# A nanobody against the helical face of a DUF3253 protein

A surface that mixes small hydrophobic side chains, charged groups and exposed backbone poses a chemical problem: a binder has to cover the nonpolar parts while replacing the water it strips from the polar ones. Here that surface belongs to a DUF3253 domain-containing protein from Alphaproteobacteria, and the binder is a nanobody. All structures are predicted, and every judgment of binding is computed from them rather than measured.

Target sequence: MSDEKKKTDDPIAIFILGELYGAENAVSPDALARAYYKPRAKKEDRPDAWRKYLPAVRQQALHLARTGRINIIRKGEVADPNAPIKGLFKLVIA

Starting nanobody: EVQLLESGGGEVQPGGSLRLSCAASGFTFDSYAMSWYRQAPGKQREWVSTIGILGGTHYAESVKGRFTISRDNAKNTLYLQMSSLRAEDTAVYYCAKGNPRRYGQYDYEAGYDYWGQGTLVTVKP

Predicted starting complex, target first:
């Protein structure tokens, strides 16, 4: 175990970066939230339980975009991460 | 109950290629990040590559451009295609299953909760 690991991003930010790096296609926040949820799922969970991670995924995606780590893609174009983002968007590594 | 079984190791000439496989059972394979690690004699185990749940890939600098990680979720199998092999790639290669409750960065060894027994890759001098 290395001490340099102490300066890590939020776990959801790490997950986002890990899934975007090397990916062929832009990835939606929904896909990320579902994937983050899957290994944490409980037998009694309702079908939409994965949605509890959407706010955190969205918040971390905006943070990563504002710090230049990823790009937010809307309608095929890079969106300004400091502007209000409405509607559907996807994520790619910067 | 979780089992990871590596195969495909062997002896190869420098510049050669090998494809490693890791057969997984006892868990929902497509729900976890998976990694390859390796350990040469007398050295610490080192991270080689990780593939995420959605197919994102990461490689150690020493193997970038030469190794390709992939997974076949229908067959519950993780792969490592190795090419341009060098003497320093000689090691036992291990498959590791991610633990999302201890998950840090993909190269964080304590973030993996189950490991295979390993398969030996020997690159001849």
């Amino acid at each position: 175990m290395s001490d340099e690991k102490k300066k890590t991003d939020d776990p959801i930010a790490i997950f986002i970066l890990g899934e975007l790096y090397g990916a062929e296609n832009a990835v939606s926040p929904d896909a990320l939230a579902r994937a983050y949820y899957k290994p944490r799922a409980k037998k009694e969970d309702r079908p939409d339980a994965w949605r509890k991670y959407l706010p955190a995924v969205r918040q971390q995606a905006l943070h990563l975009a504002r710090t230049g780590r990823i790009n937010i893609i809307r309608k095929g174009e890079v969106a300004d991460p400091n502007a209000p983002i409405k509607g559907l968007f996807k994520l790619v590594i910067a | 109950e979780v089992q990871l079984l590596e195969s495909g190791g062997g002896e190869v000439q420098p510049g050669g290629s090998l494809r490693l496989s890791c057969a997984a059972s006892g868990f929902t394979f497509d729900s976890y990040a998976m990694s390859w690690y390796r350990q040469a004699p007398g050295k610490q185990r080192e991270w080689v590559s990780t593939i995420g749940i959605l197919g994102g890939t990461h490689y150690a600098e020493s193997v970038k451009g030469r190794f390709t990680i992939s997974r076949d979720n229908a067959k519950n199998t993780l792969y490592l295609q190795m090419s341009s092999l060098r003497a320093e790639d000689t090691a036992v290669y291990y498959c590791a299953k991610g633990n999302p409750r201890r998950y840090g960065q993909y190269d964080y060894e304590a973030g993996y909760d189950y490991w295979g027994q390993g398969t030996l890759v020997t690159v001849k001098p």

Numbering is sequential along each chain, without an antibody scheme. At the start, the binder's CDR2 lays Ile53 and Leu54 across target Phe15, Ala31, Leu32 and Ala35, and their backbones hydrogen-bond to target Glu19. Binder Thr57 and His58 follow the target's main chain around Gly18 and Tyr21. CDR1 and Pro100 of CDR3 meet the target's Lys38, Pro39 and Arg40.

## CDR2 and its neighbouring loops

The first candidate combines S31D and L54Y, and predicted affinity falls sharply. Binder Ser31 originally rests against target Lys38 and Pro39, while Leu54 fits among the target's Glu19, Ala31, Leu32 and Ala35. The variant cannot be placed reliably. Tyrosine may be too large for the leucine's niche, but the two edits cannot be separated.

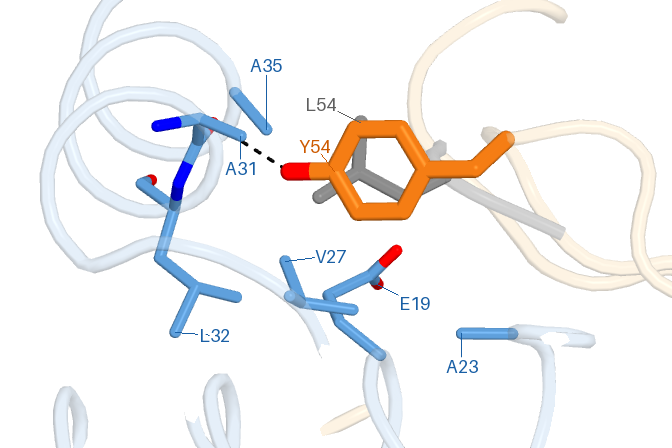
L54Y among target Glu19, Ala31, Leu32 and Ala35, with the old side chain gray, the new one orange and target residues blue. These views use one predicted model apiece and draw its polar contacts as dashes; the text follows the consensus of the predictions, so the two can differ.

G56S with Y108G is also computed to be highly unfavorable. Binder Gly56 grazes target Gly18, Glu19 and Tyr21, whereas binder Tyr108 has no consistent partner. No dependable binding mode emerges, so I can only suggest that CDR2 needs glycine's small size or backbone freedom here.

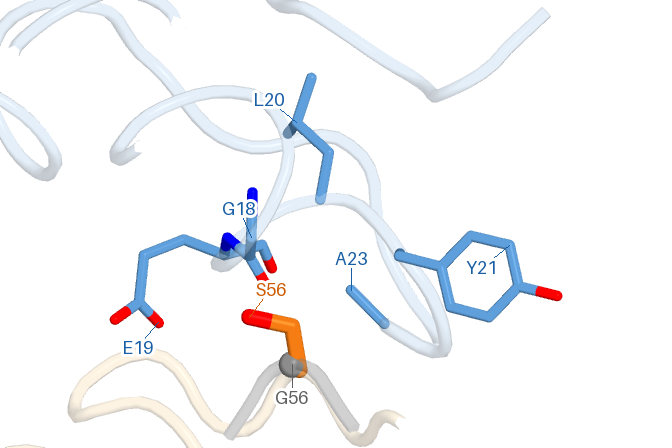
G56S, laid onto the earlier pose, near target Gly18, Glu19 and Tyr21.

G52S with R102I improves predicted binding, and both edits pass into the running best. Binder Gly52 hardly reaches target Glu19, but serine lies against it and adds a hydrogen bond. A small hydroxyl is a plausible partner for a partly covered glutamate. Binder position 102 has no lasting contact before or after, although an indirect contribution remains possible. The gain comes despite losing the salt bridge from binder Asp30 to target Lys38.

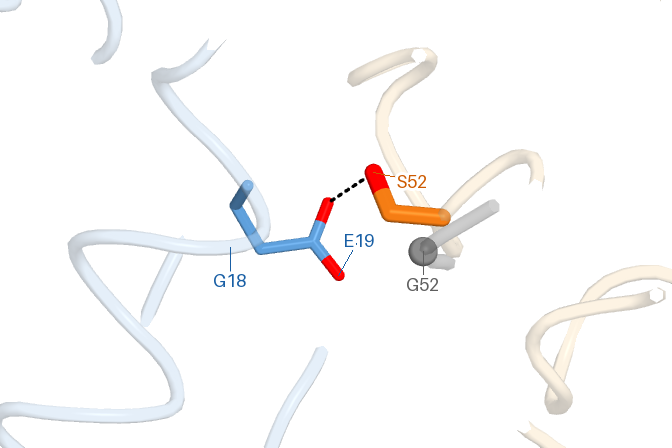
G52S beside target Gly18 and Glu19.

## CDR3 and the helical face

Y103F with Y106M is predicted to destabilize the complex. Binder Tyr103 lies over target Gly18, and binder Tyr106 hydrogen-bonds to the backbone of target Lys5. In the variant the phenylalanine meets target Leu17 and Tyr21, and the methionine finds no regular partner. The nanobody shifts, taking its Tyr32 off target Pro39 and its Ile53 off target Ala35, and new contacts elsewhere apparently do not compensate.

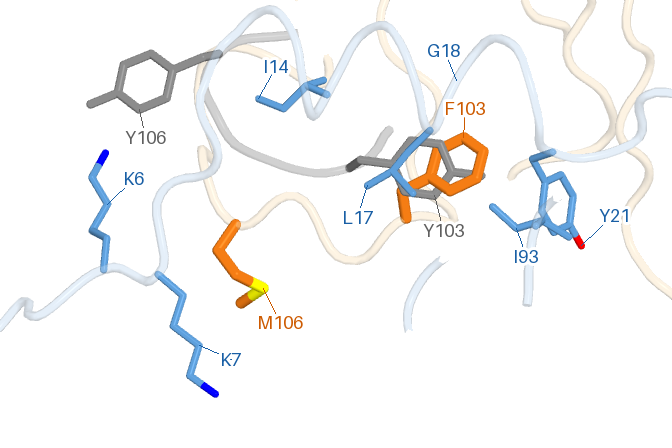
Y103F and Y106M with target Ile14, Leu17, Gly18 and Tyr21.

The candidate carrying S31N and Y103L is expected to be a weaker binder. Asparagine keeps the serine's contact with target Lys38, but leucine gives up the tyrosine's seat on target Gly18 and only brushes target Ile14 as the pose moves. Glycine leaves a flat patch on a helix, which may suit a ring. Since the phenylalanine candidate also fares worse, the hydroxyl could matter too, though neither replacement comes alone.

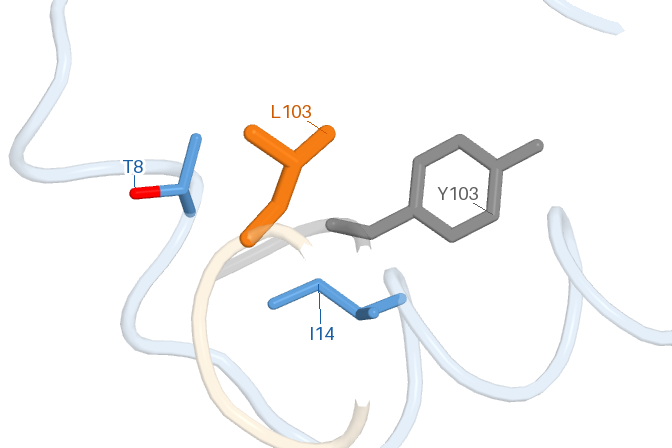
Y103L near target Thr8 and Ile14, with the old binder laid onto the new pose.

With L54H and E109T, predicted affinity falls. Histidine keeps the backbone hydrogen bond to target Glu19 and adds another through its side chain. It touches target Val27 and Ala31 but abandons the leucine's contacts with target Leu32 and Ala35, and the binder repositions. Binder residue 109 makes no stable contact in either form. The likely lesson is that extra hydrogen bonds do not repay the loss of a good hydrophobic fit.

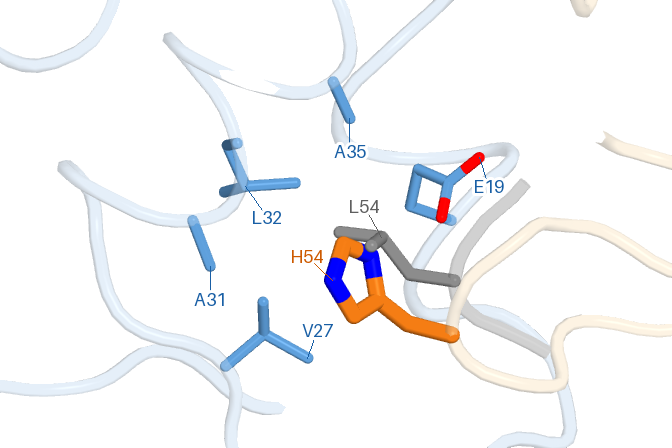
L54H with target Glu19, Val27, Ala31, Leu32 and Ala35.

Y106D alone leaves predicted binding essentially unchanged, and the running best keeps its tyrosine. Aspartate loses the hydrogen bond to the backbone of target Lys5 and forms nothing lasting in its place. That bond therefore seems to be worth little, as is common where water can readily substitute.

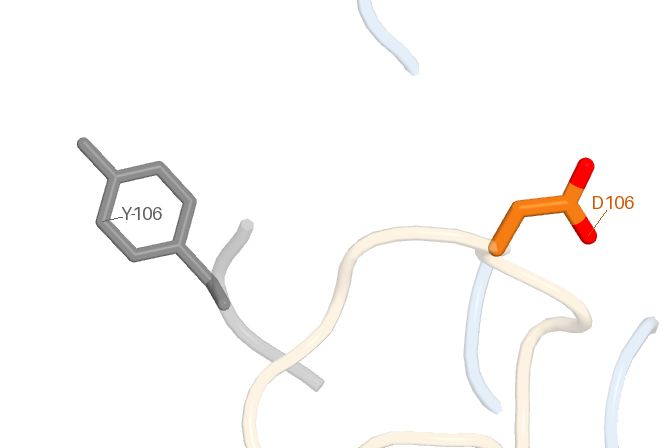
Y106D, with the old binder laid onto the new pose and no target residue close enough to draw.

P100W with Y108S is computed to be strongly favorable, and this candidate becomes the running best. Binder Pro100 has by now lost its initial hold on the target, and tryptophan reaches target Arg40. An indole offers a broad face for an arginine side chain, making it the more obvious contributor, since binder position 108 stays disengaged. Still, the edits arrive together. A main-chain hydrogen bond also appears between binder Gly56 and target Glu19.

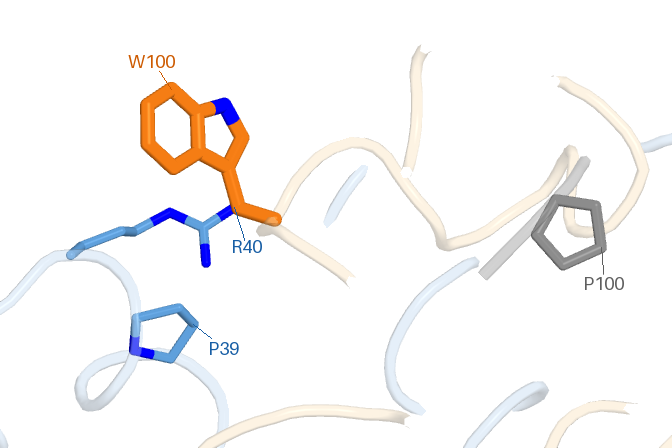
P100W beside target Pro39 and Arg40, with the old binder laid onto the new pose.

## Around target Glu19 and Ala35

Pairing I53K with W100P greatly reduces predicted binding. Lysine retains the backbone bond to target Glu19 but trades the isoleucine's nonpolar contact with target Ala35 for a hydrogen bond to that residue's backbone. Proline settles on target Pro39, and binder Arg101 takes over the tryptophan's contact with target Arg40. A charge on a hydrophobic patch and two arginines close together could both be costly.

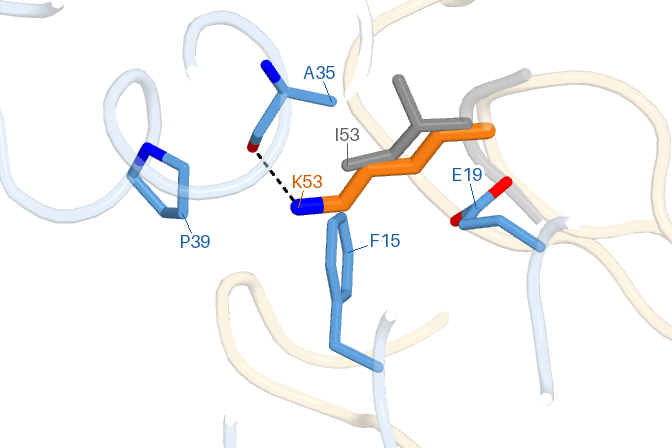
I53K with target Phe15, Glu19, Ala35 and Pro39.

S52T together with G56H is predicted to destabilize the complex severely. Both original residues hydrogen-bond to target Glu19, the serine through its side chain and the glycine through its backbone. The variant has no trustworthy pose from which to read new contacts. Crowding around the glutamate, from either edit, is a reasonable guess.

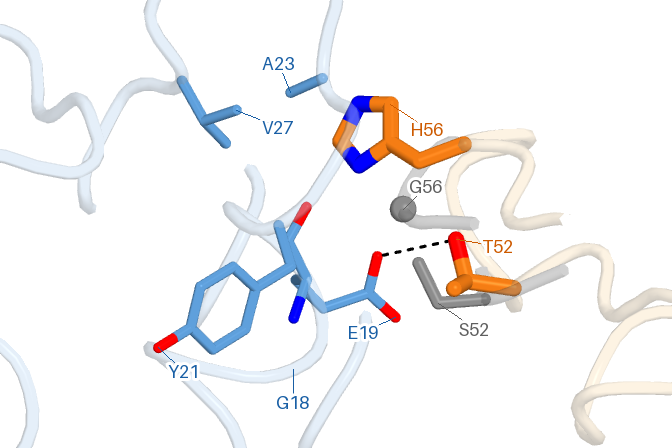
S52T and G56H around target Gly18, Glu19 and Tyr21.

## The CDR3 and CDR1 rims

The single edit D107P gives what is expected to be a much weaker binder. Neither aspartate nor proline holds on to the target, and binder Tyr103 even gains a contact with target Gly18, so the contacts do not explain the result. Proline may restrict CDR3 or remove an interaction that the aspartate makes within the nanobody.

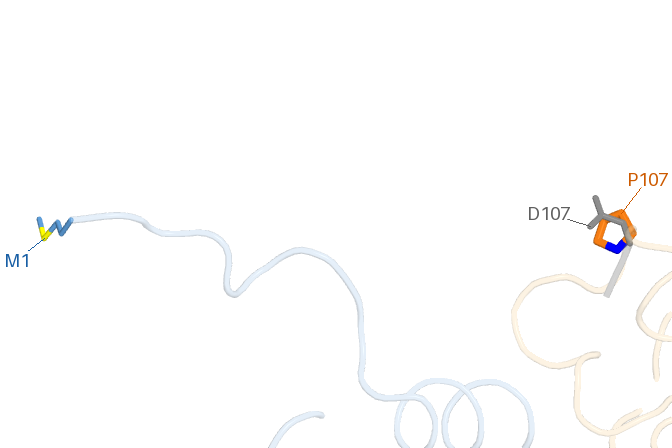
D107P with target Met1.

Predicted affinity falls with Y32D. The binder's tyrosine rests against target Pro39, a familiar pairing of aromatic and proline rings, whereas the short, charged aspartate makes no persistent contact. Binder Tyr103 again picks up target Gly18 without making up the difference. Because the edit stands alone, it is good evidence that this CDR1 ring contributes.

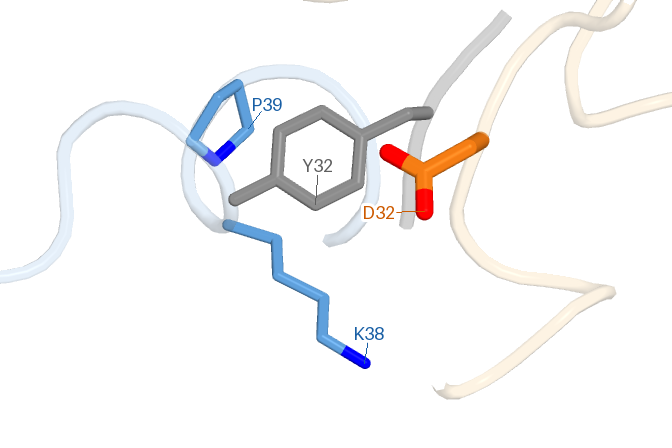
Y32D next to target Lys38 and Pro39.

## The target loop around Tyr21

Y59N with D107F is computed to be very unfavorable. Neither original residue engages the target steadily, nor does the new asparagine, but phenylalanine reaches target Tyr21, and binder Tyr106 gains contacts with target Gly18 and Glu19. Meanwhile, binder Gly56 and Thr57 lose their main-chain bonds to target Glu19 and Tyr21, and binder Leu54 leaves target Leu32. CDR3 may be gaining at the expense of CDR2, or Y59N may disturb CDR2 directly.

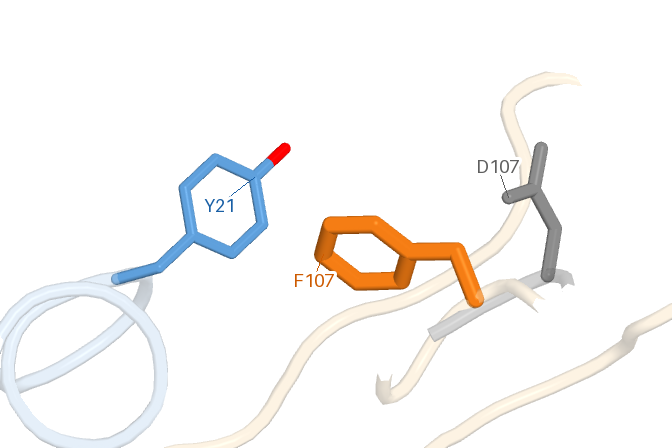
D107F beside target Tyr21, with the old binder laid onto the new pose.

For G56Y with H58T, predicted binding is greatly reduced. Tyrosine spreads over target Gly22, Ala23 and Val27, but the glycine's backbone bond to target Glu19 disappears. Threonine touches target Gly22, replacing a histidine that lies against target Gly18 and Tyr21 and hydrogen-bonds to the former's backbone. The nanobody slides, losing its Tyr32 and Ile53 contacts with target Pro39 and Ala35. Added surface seems a poor exchange for close backbone pairing.

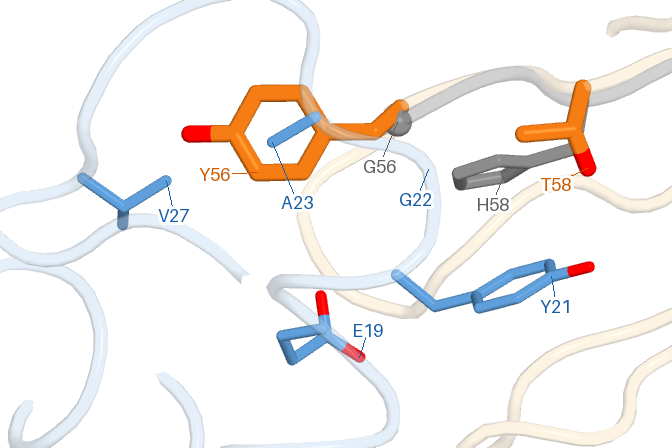
G56Y and H58T near target Glu19, Tyr21, Gly22, Ala23 and Val27, with the old binder laid onto the new pose.

When Y32R accompanies G56F, predicted affinity falls steeply. The edits remove the ring that meets target Pro39 and add bulk where the binder's backbone bonds to target Glu19. The resulting complex is too uncertain to interpret. Every replacement of binder Gly56 tried fares much worse, which suggests a need for glycine, although each comes with a second edit.

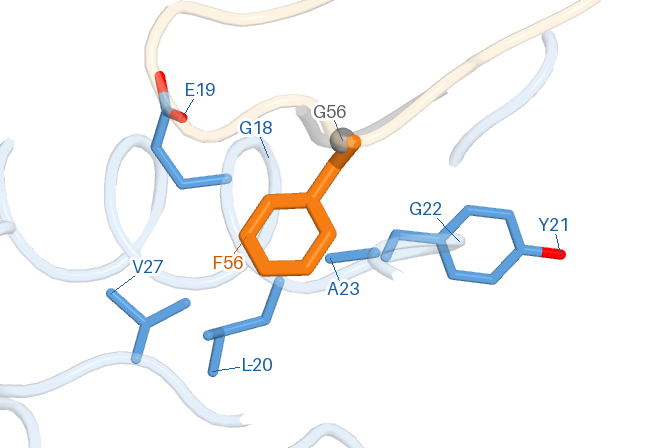
G56F, laid onto the earlier pose, near target Glu19, Tyr21, Gly22 and Ala23.

## The hydrophobic patch and the CDR3 flank

I53V with W100P is predicted to destabilize the complex. Valine preserves the isoleucine's contacts with target Glu19 and Ala35. Proline meets target Pro39 and makes a backbone hydrogen bond to target Arg40, but the indole contact is gone, as is the bond from binder Gly56 to target Glu19. This supports a role for tryptophan without isolating it. The earlier I53K candidate also carries W100P and loses more, so valine appears better tolerated than lysine.

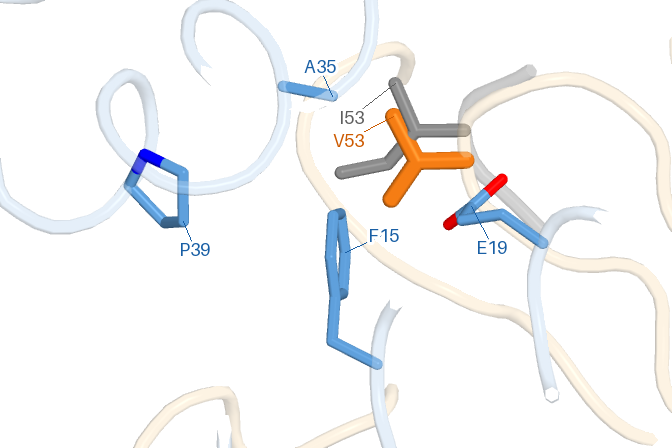
I53V with target Phe15, Glu19, Ala35 and Pro39.

On its own, I53N is computed to be strongly unfavorable. Asparagine only skims target Glu19 and Ala35, losing both the backbone hydrogen bond and the nonpolar contact. The salt bridge from binder Asp30 to target Lys38 returns but does not rescue the candidate. A hydrophobic side chain probably helps seat this part of CDR2 against the helix.

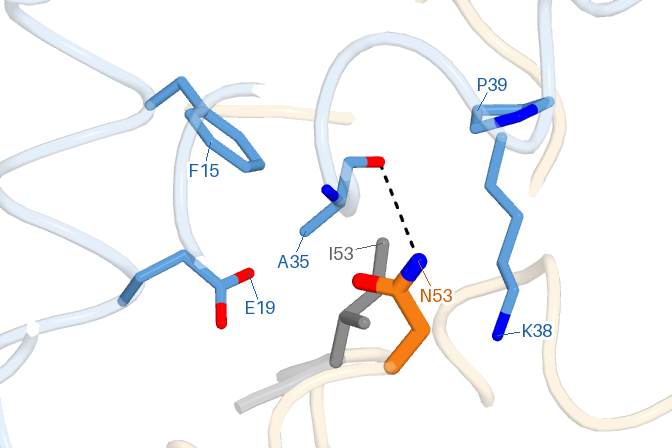
I53N among target Phe15, Glu19, Ala35 and Lys38.

With Y106W, predicted affinity rises, and the edit joins the running best. The tyrosine has only a glancing contact with target Gly18, and tryptophan has no regular one, so direct contact does not explain the gain. Elsewhere, binder Asp30 pairs with target Lys38, binder Ile53 meets target Phe15, and binder Thr57 hydrogen-bonds to the backbone of target Gly22. The effect may be indirect, through the shape of CDR3.

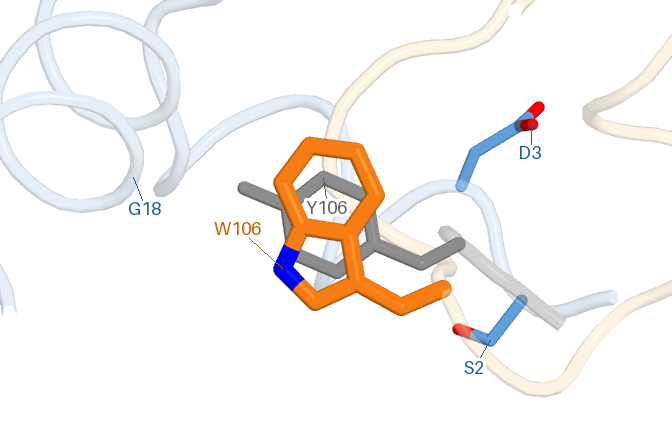
Y106W with target Ser2, Asp3 and Gly18.

## The whole interface

The best design overall carries G52S, P100W, R102I, Y106W and Y108S. It is expected to be a much stronger binder than the starting nanobody, and its interface is predicted with confidence.

Final sequence: EVQLLESGGGEVQPGGSLRLSCAASGFTFDSYAMSWYRQAPGKQREWVSTISILGGTHYAESVKGRFTISRDNAKNTLYLQMSSLRAEDTAVYYCAKGNWRIYGQWDSEAGYDYWGQGTLVTVKP

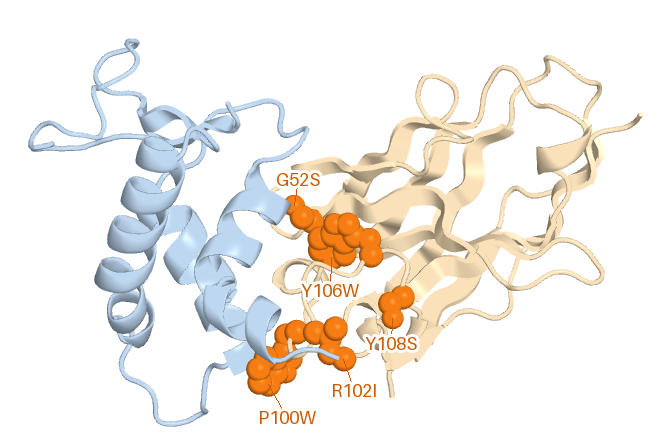
The final complex, with the target pale blue, the binder pale orange and side chains that differ from the start as orange spheres.

The predictions favor a binder organized around target Glu19. A small hydroxyl at binder position 52 and the backbone at 53 and 54 hydrogen-bond to it. So does binder Tyr103, which in the final model also covers target Ile14, Phe15 and Gly18. Aliphatic side chains suit binder positions 53 and 54, over target Phe15, Ala31, Leu32 and Ala35, while binder Gly56, Thr57 and His58 appear to keep CDR2 close to the target's main chain. At target Pro39 and Arg40, the favored partners are aromatic: binder Tyr32 and, less certainly, Trp100.

The predictions disfavor polar or charged side chains on the hydrophobic patch, added bulk at binder positions 52, 54 and 56, and new contacts gained at the cost of CDR2's backbone bonds, though much of this evidence comes from paired edits. They also favor keeping binder Trp106 and Asp107, so a CDR3 residue without a lasting target contact should not be assumed free to change.